Designing a minibinder against a Pelagicoccus N-acetyltransferase

A polar group that enters an interface gives up its water and needs a partner in return. That is the problem posed by this site on an N-acetyltransferase from Pelagicoccus, where a 90-residue minibinder must accommodate a polar loop, arginine side chains and a partly hydrophobic helix. All structures and changes in binding described here are computed, not measured.

Target sequence: MNNSPVPVLHDAAACKFYTDDGAYLLYSRESDILRIEHVFVPDHLRGQSLAAHLVKQAVAYSDSIGTKVRPICSYAKAFLERSPELHKSIVAPSPPGTPQSDFAGQT

Starting binder: SSEEEIAEEARKTIRELLEKMKKQAEKSGSPAAKSQLKSIESALRILENLKGMSAEEIKKKFGDELLDAVEGADDEDVEKIFSALDKLTS

Here is the predicted structure of the unmutated complex.
């Protein structure tokens, strides 16, 4: 299986990871947290795990700058929940009495 | 029982949203819509064949197929689908 068939570029000023073919991920920075806000994959690129690649790039960037990731976008949330190897890079869940959906739906 | 009612409502939610995405992709008619339709149809087949699957099997197999099916979908719809999956597997 190919590991890197499509290059992912980073525009840090725009807080964006993207491909020349028009797929992209938007993030924002809140203190020491990198928030994954949105992931878009054009129809013709779907089925190649490109959304997953974009999320992985954002996590790697977050690690490199010493932040933790908070997935706001529902795709990123579902993907990261299913990627236990990345859990150390994600914002730890709140203590057991705090609904997880609150910080996704409150902002 | 209320557990059965919750699971049925969750299945209905997932089915309705996948059918919505299917209609949108069919209306588009693009070559990319064919790829998305394949993923959506695969997820619908799993949804209709959940009998005999454990909660762990549903969470893993269906969840992986749902991730492929919803790539690029509206965020609100993705949230509803995975919330419903949680209800099927809790």

In the starting model, the binder's second helix meets the target around Arg46, and its third lies against target Tyr75, Ala78, Phe79 and Arg82. Glu71, in the binder loop that follows, reaches the target backbone, while the fourth helix touches target Ser74. Substitutions are always in the binder, and each trial is compared with the parent, the best design so far.

Trial 1. Aspartate in place of Glu71, with methionine in place of Ala73, likely makes a poorer binder than the parent. Glu71 hydrogen-bonds to the backbone of target Gly47, Leu50 and Ala51. The shorter aspartate keeps Gly47 but trades the others for Gln48 and Ser49, while Met73 only grazes target Arg46. Neither substitution can be blamed alone, and the parent stays.

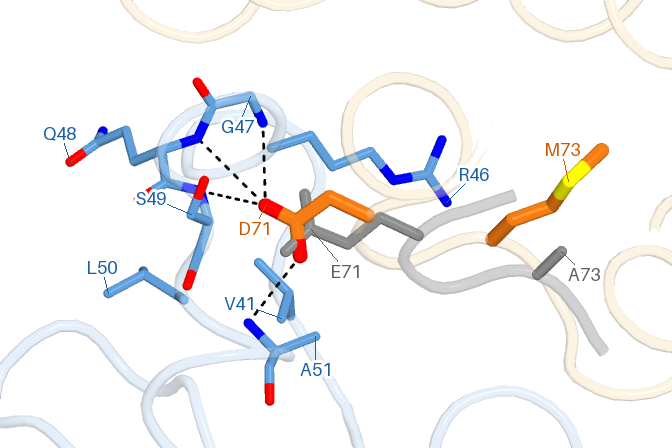
Aspartate in place of Glu71 and methionine in place of Ala73 near target Val41 and Arg46 to Ala51, with old side chains gray, new ones orange and target residues blue. Only one of the repeated predictions is pictured each time, with dashes for its possible hydrogen bonds; some don't hold up in repeat predictions, and the text doesn't count them.

Trial 2. The variant with serine in place of Asp75 is predicted to associate far less readily than the parent. Asp75 hydrogen-bonds to both the backbone and the side chain of target Ser74, which serine hardly reaches. The salt bridge from binder Asp64 to target Arg82 also disappears, suggesting that Asp75 helps seat the wider interface.

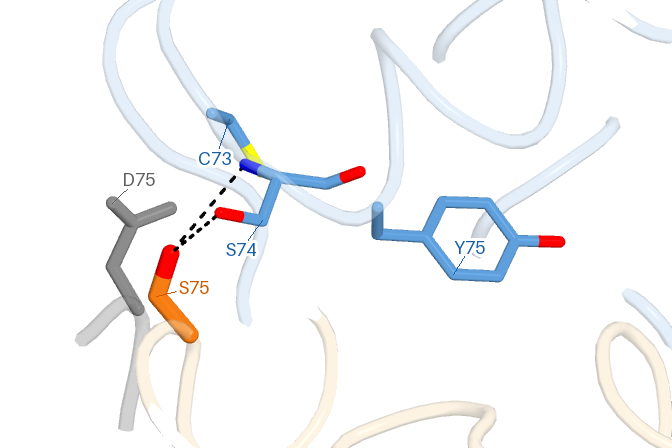
Serine in place of Asp75, beside target Cys73, Ser74 and Tyr75.

Trial 3. With methionine in place of Gly72, the binder appears in the model to bind much less tightly. Gly72 lies in the binder loop, just brushing target Val41 and Arg46. The variant cannot be placed reliably, so its contacts are unknown. The loop may need glycine's small size or its backbone freedom.

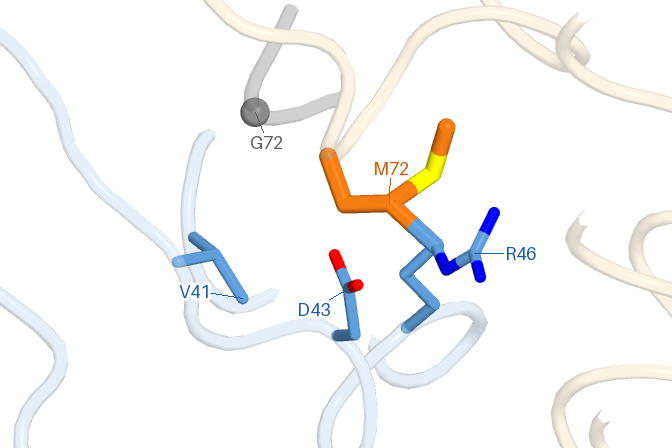
Methionine in place of Gly72, near target Val41, Asp43 and Arg46.

Trial 4. Applied to the parent, glutamate in place of Asp75 is predicted to disfavor binding. It preserves the charge and the hydrogen bonds to target Ser74, and adds packing on Cys73. However, binder Ala32, Lys60 and Glu71 lose contacts with target His44, Arg82 and Val41, respectively. In this parent, the extra methylene may nudge the binder out of position.

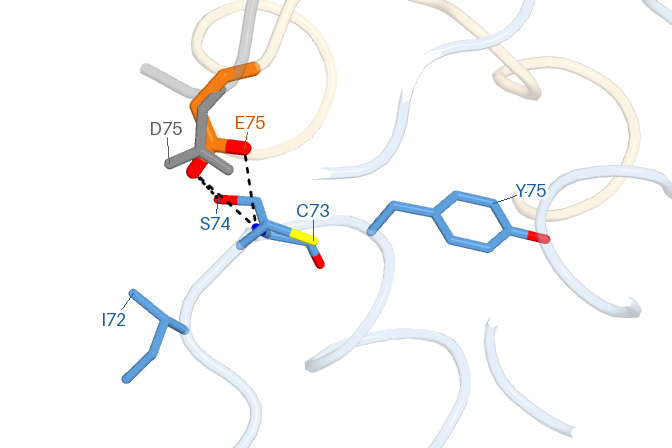
Glutamate in place of Asp75, beside target Ile72 to Tyr75.

Trial 5. Given asparagine in place of Gln36 and lysine in place of Ser39, the binder is expected to outperform the parent. Both sit in the second helix. Asn36 gives up the glutamine's hydrogen bond to target Arg46 but packs on Arg46 and Gly47. Where serine had no steady contact, the long lysine reaches the backbone of target Gly47. Binder Ser30 also gains a hydrogen bond to the backbone of target His44. The pair shares the credit, and this design becomes the parent.

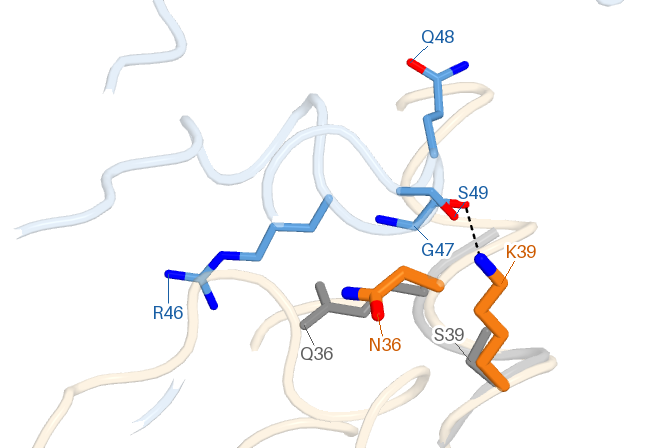
Asparagine in place of Gln36 and lysine in place of Ser39 near target Arg46 to Ser49, with the old binder laid onto the new pose.

Trial 6. Were the binder to take aspartate in place of Glu71 and glycine in place of Asp75, the predicted result would be a large loss of binding. Asp71 retains the glutamate's hydrogen bonds along the target backbone from Gly47 to Ala51, though it stops packing on Ala51. Gly75 forfeits the bonds to target Ser74, and glycine also tends to destabilize helices. Position 75 is the likelier cause, as trial 2 suggests, and the parent stays.

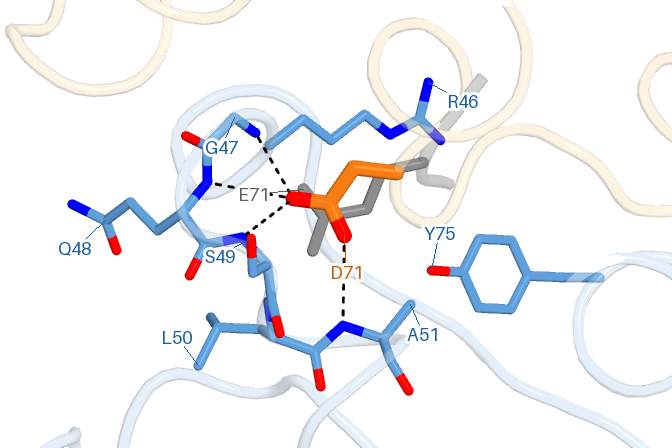
Aspartate in place of Glu71, near target Arg46 to Ala51 and Tyr75.

Trial 7. Lysine in place of Glu79 likely leaves binding on par with the parent. Either residue, in the fourth helix, makes only glancing contact with target Ser74, which may be why reversing the charge matters so little. The substitution is not kept.

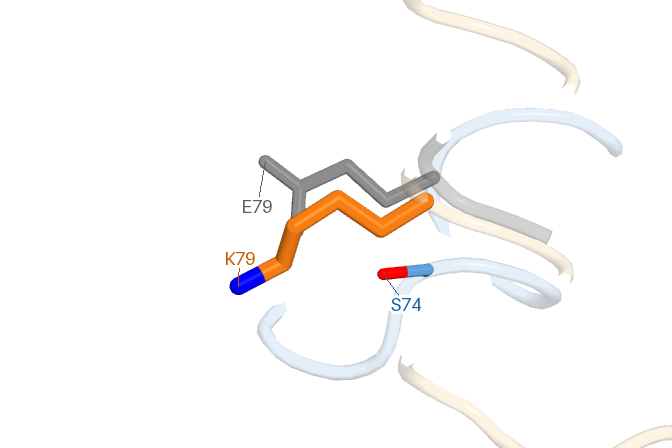
Lysine in place of Glu79, near target Ser74.

Trial 8. A variant with histidine in place of Asn36 and tyrosine in place of Asp64 is predicted to associate about as readily as the parent. His36 packs on target Arg46 and Gly47 as asparagine does. Tyr64 replaces the salt bridge to target Arg82 with packing and a hydrogen bond to its backbone. Binder Leu67 and Phe82 gain packing on that arginine, while binder Lys59 and Lys60 lose their backbone bonds to it. The gains and losses may cancel, and the parent stays.

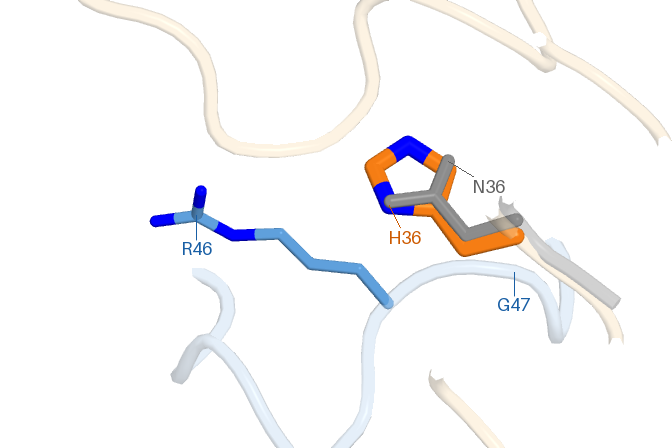
Histidine in place of Asn36, beside target Arg46 and Gly47.

Trial 9. With leucine in place of Ala33, modelled binding becomes much weaker. Alanine scarcely touches target Arg46, whereas leucine packs on both Arg46 and Asp43. Meanwhile binder Ser30 loses its hold on target His44, and binder Asn36 leaves target Gly47. A bulky hydrocarbon against charged residues probably props the second helix away, so more local contact need not help.

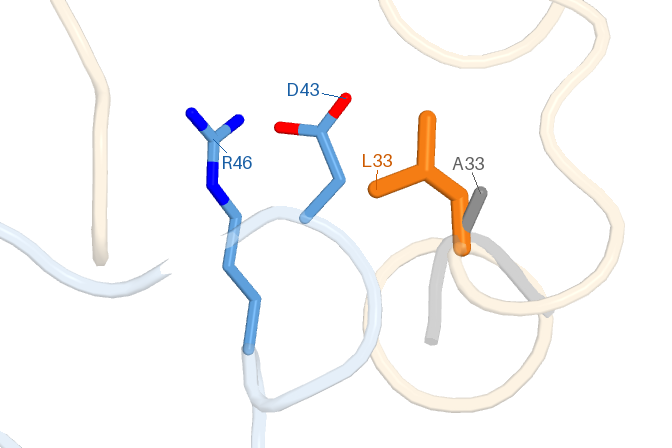
Leucine in place of Ala33 near target Asp43 and Arg46, with the old binder laid onto the new pose.

Trial 10. Applied alone to the parent, aspartate in place of Glu71 is predicted to favor binding. Glutamate bonds to the target backbone from Gly47 to Ala51; aspartate shifts to Leu50, Ala51 and Ala52 and also hydrogen-bonds to target Tyr75. The first turn of a helix, as at target Leu50, exposes backbone NH groups that suit a carboxylate. Binder Asp74 gains a salt bridge to target Arg46, and binder Asp75 a bond to the backbone of target Tyr75. This design becomes the parent. The same substitution did not reach target Ala52 in trials 1 and 6, so its value seems to depend on its surroundings.

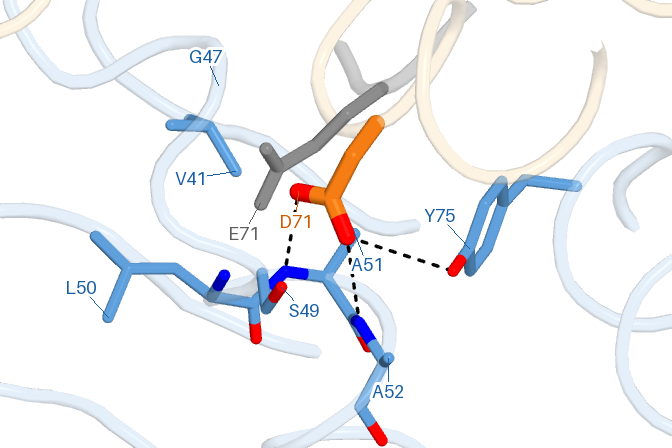
Aspartate in place of Glu71, near target Ser49 to Ala52 and Tyr75.

Trial 11. With valine in place of Leu67, the binder is expected to roughly match the parent. Leucine, in the third helix, packs on target Tyr75, Ala78, Phe79 and Arg82, while valine retains only Ala78 and Phe79. That central hydrophobic contact may be enough. Leucine stays.

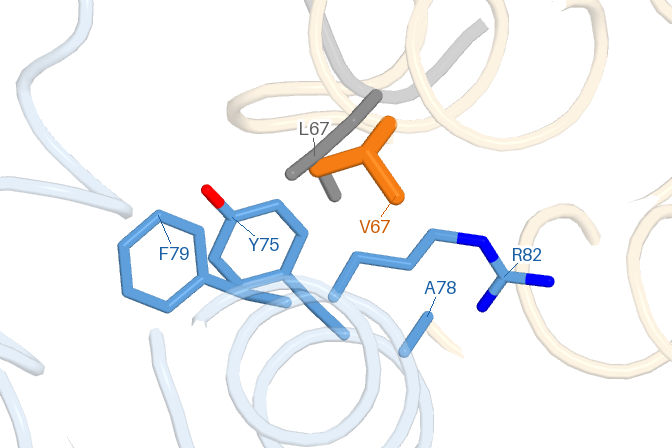
Valine in place of Leu67, against target Tyr75, Ala78, Phe79 and Arg82.

Trial 12. Were the binder to take asparagine in place of Asp71 and glutamine in place of Glu79, a large loss of binding would be predicted. Asn71 loses the hydrogen bonds to target Leu50, Ala51, Ala52 and Tyr75, and merely skims Arg46 and Gly47. Gln79 remains as marginal as glutamate. Since position 79 tolerated lysine, the missing charge at 71 is the likelier explanation. Neither is kept.

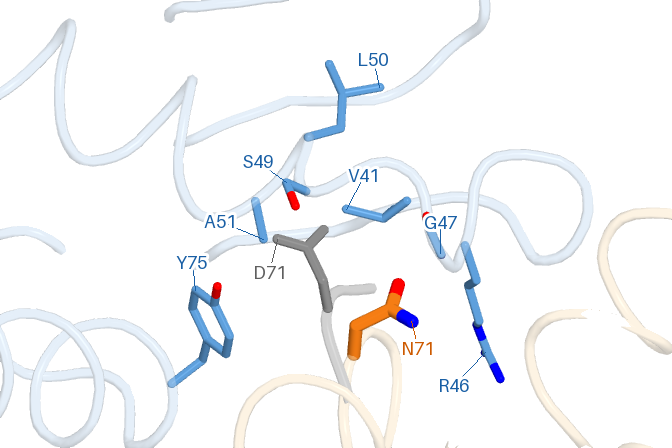
Asparagine in place of Asp71, near target Arg46, Gly47, Ser49 to Ala51 and Tyr75.

Trial 13. Threonine in place of Val70, with glutamine in place of Ala73, likely makes a better binder than the parent. Thr70 largely gives up valine's packing on target Tyr75, which binder Asp71 now packs against. Gln73 packs on target Arg46 and hydrogen-bonds to it, where alanine hardly made contact. Its amide can accept a bond from arginine, a role for which the methionine of trial 1 is poorly suited. Binder Lys39 also gains a bond to target Ser49. The separate contributions are unknown, and both pass into the new parent.

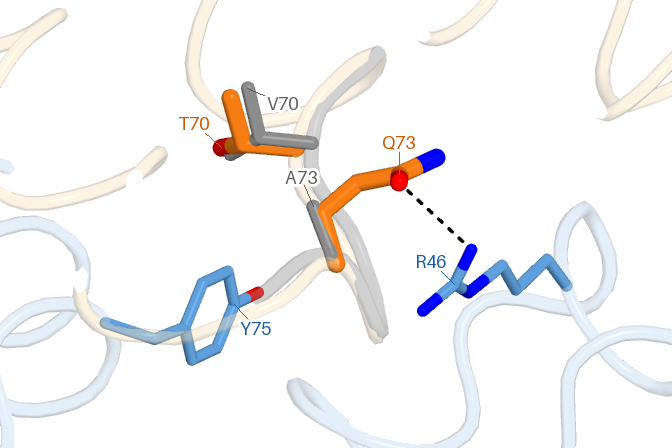
Glutamine in place of Ala73 and threonine in place of Val70, near target Arg46 and Tyr75.

Trial 14. The variant with glutamine in place of Asn36 and glutamate in place of Asp75 is predicted to associate about as readily as the parent. Gln36 adds a bond to the backbone of target Gly47. Glu75 holds target Ser74 but loses Cys73 and the backbone of Tyr75. Glutamate alone was unfavorable in trial 4, so either Gln36 compensates or this parent is more tolerant. The parent stays.

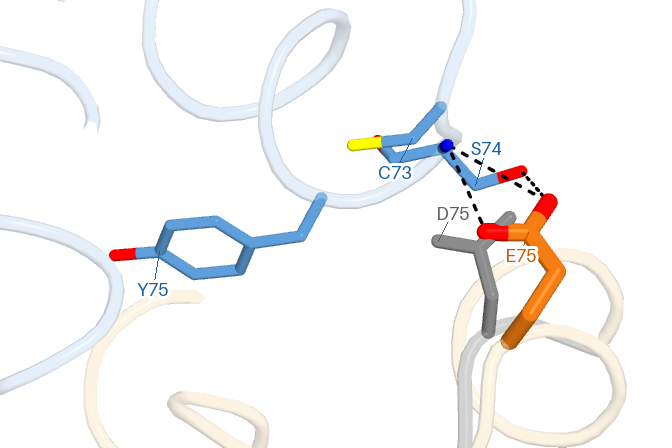
Glutamate in place of Asp75, beside target Cys73, Ser74 and Tyr75.

Trial 15. With glutamine in place of Ala32 and tryptophan in place of Asp75, the model suggests far weaker binding. Ala32 packs on target Leu45 and Gln48, but glutamine finds no lasting partner. Trp75 abandons target Ser74 for Val39, Phe40, Val41, Ala51 and Tyr75. The whole binder sits differently, so these contacts probably reflect displacement from the parent's arrangement. Neither substitution is kept.

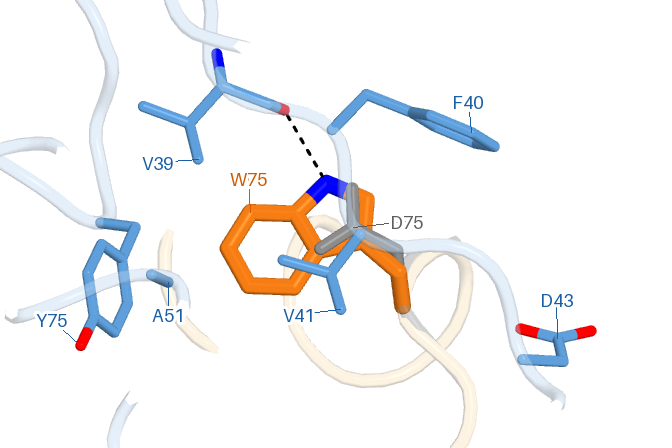
Tryptophan in place of Asp75 near target Val39 to Val41, Ala51 and Tyr75, with the old binder laid onto the new pose.

Trial 16. Applied to the parent, glutamate in place of Asp71 with tryptophan in place of Glu79 is predicted to disfavor binding strongly. Glu71 returns to the target backbone from Gly47 to Ala51, losing Ala52 and Tyr75, and the salt bridge from binder Asp74 to target Arg46 breaks. Trp79 makes less contact with target Ser74 than glutamate does. Much of trial 10 is undone, although the tryptophan may add to the cost. The parent stays.

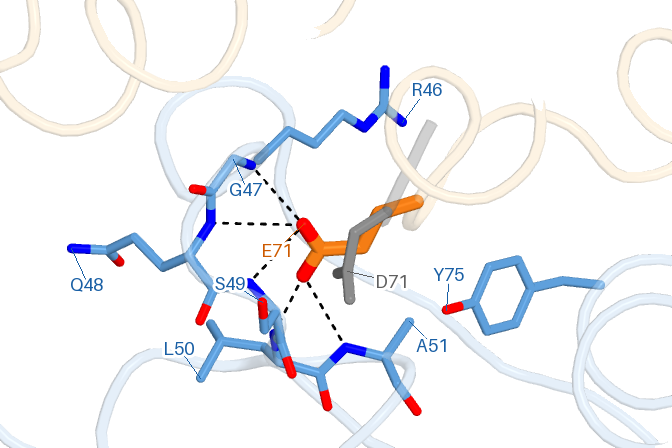
Glutamate in place of Asp71, near target Arg46 to Ala51 and Tyr75.

The best design overall comes from trial 13 and carries Asn36, Lys39, Thr70, Asp71 and Gln73. Its interface is modelled with confidence, and it is predicted to bind far better than the starting design.

Final binder: SSEEEIAEEARKTIRELLEKMKKQAEKSGSPAAKSNLKKIESALRILENLKGMSAEEIKKKFGDELLDATDGQDDEDVEKIFSALDKLTS

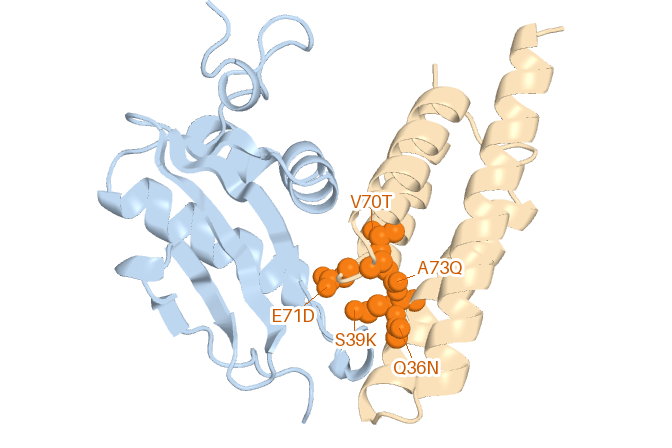
The final complex, with the target pale blue, the binder pale orange and side chains that differ from the start as orange spheres.

For this target, the predictions favor carboxylates placed against backbone NH groups: binder Asp71 at target Leu50 to Ala52, and binder Asp75 at target Ser74 and Tyr75. Between them, they favor glycine at 72 and, around target Arg46, an amide at 73 (tested together with Thr70) and an acid at 74. In the second helix, Lys39 with a polar residue at 36 suits the loop at target Gly47. Binder position 67 suits an aliphatic side chain against target Ala78 and Phe79. There seems to be latitude at binder position 64, and position 79 accepts either charge. The predictions argue against removing the carboxylate at 71 or 75, lengthening either without regard to its neighbors, or adding bulk at 33 or 72.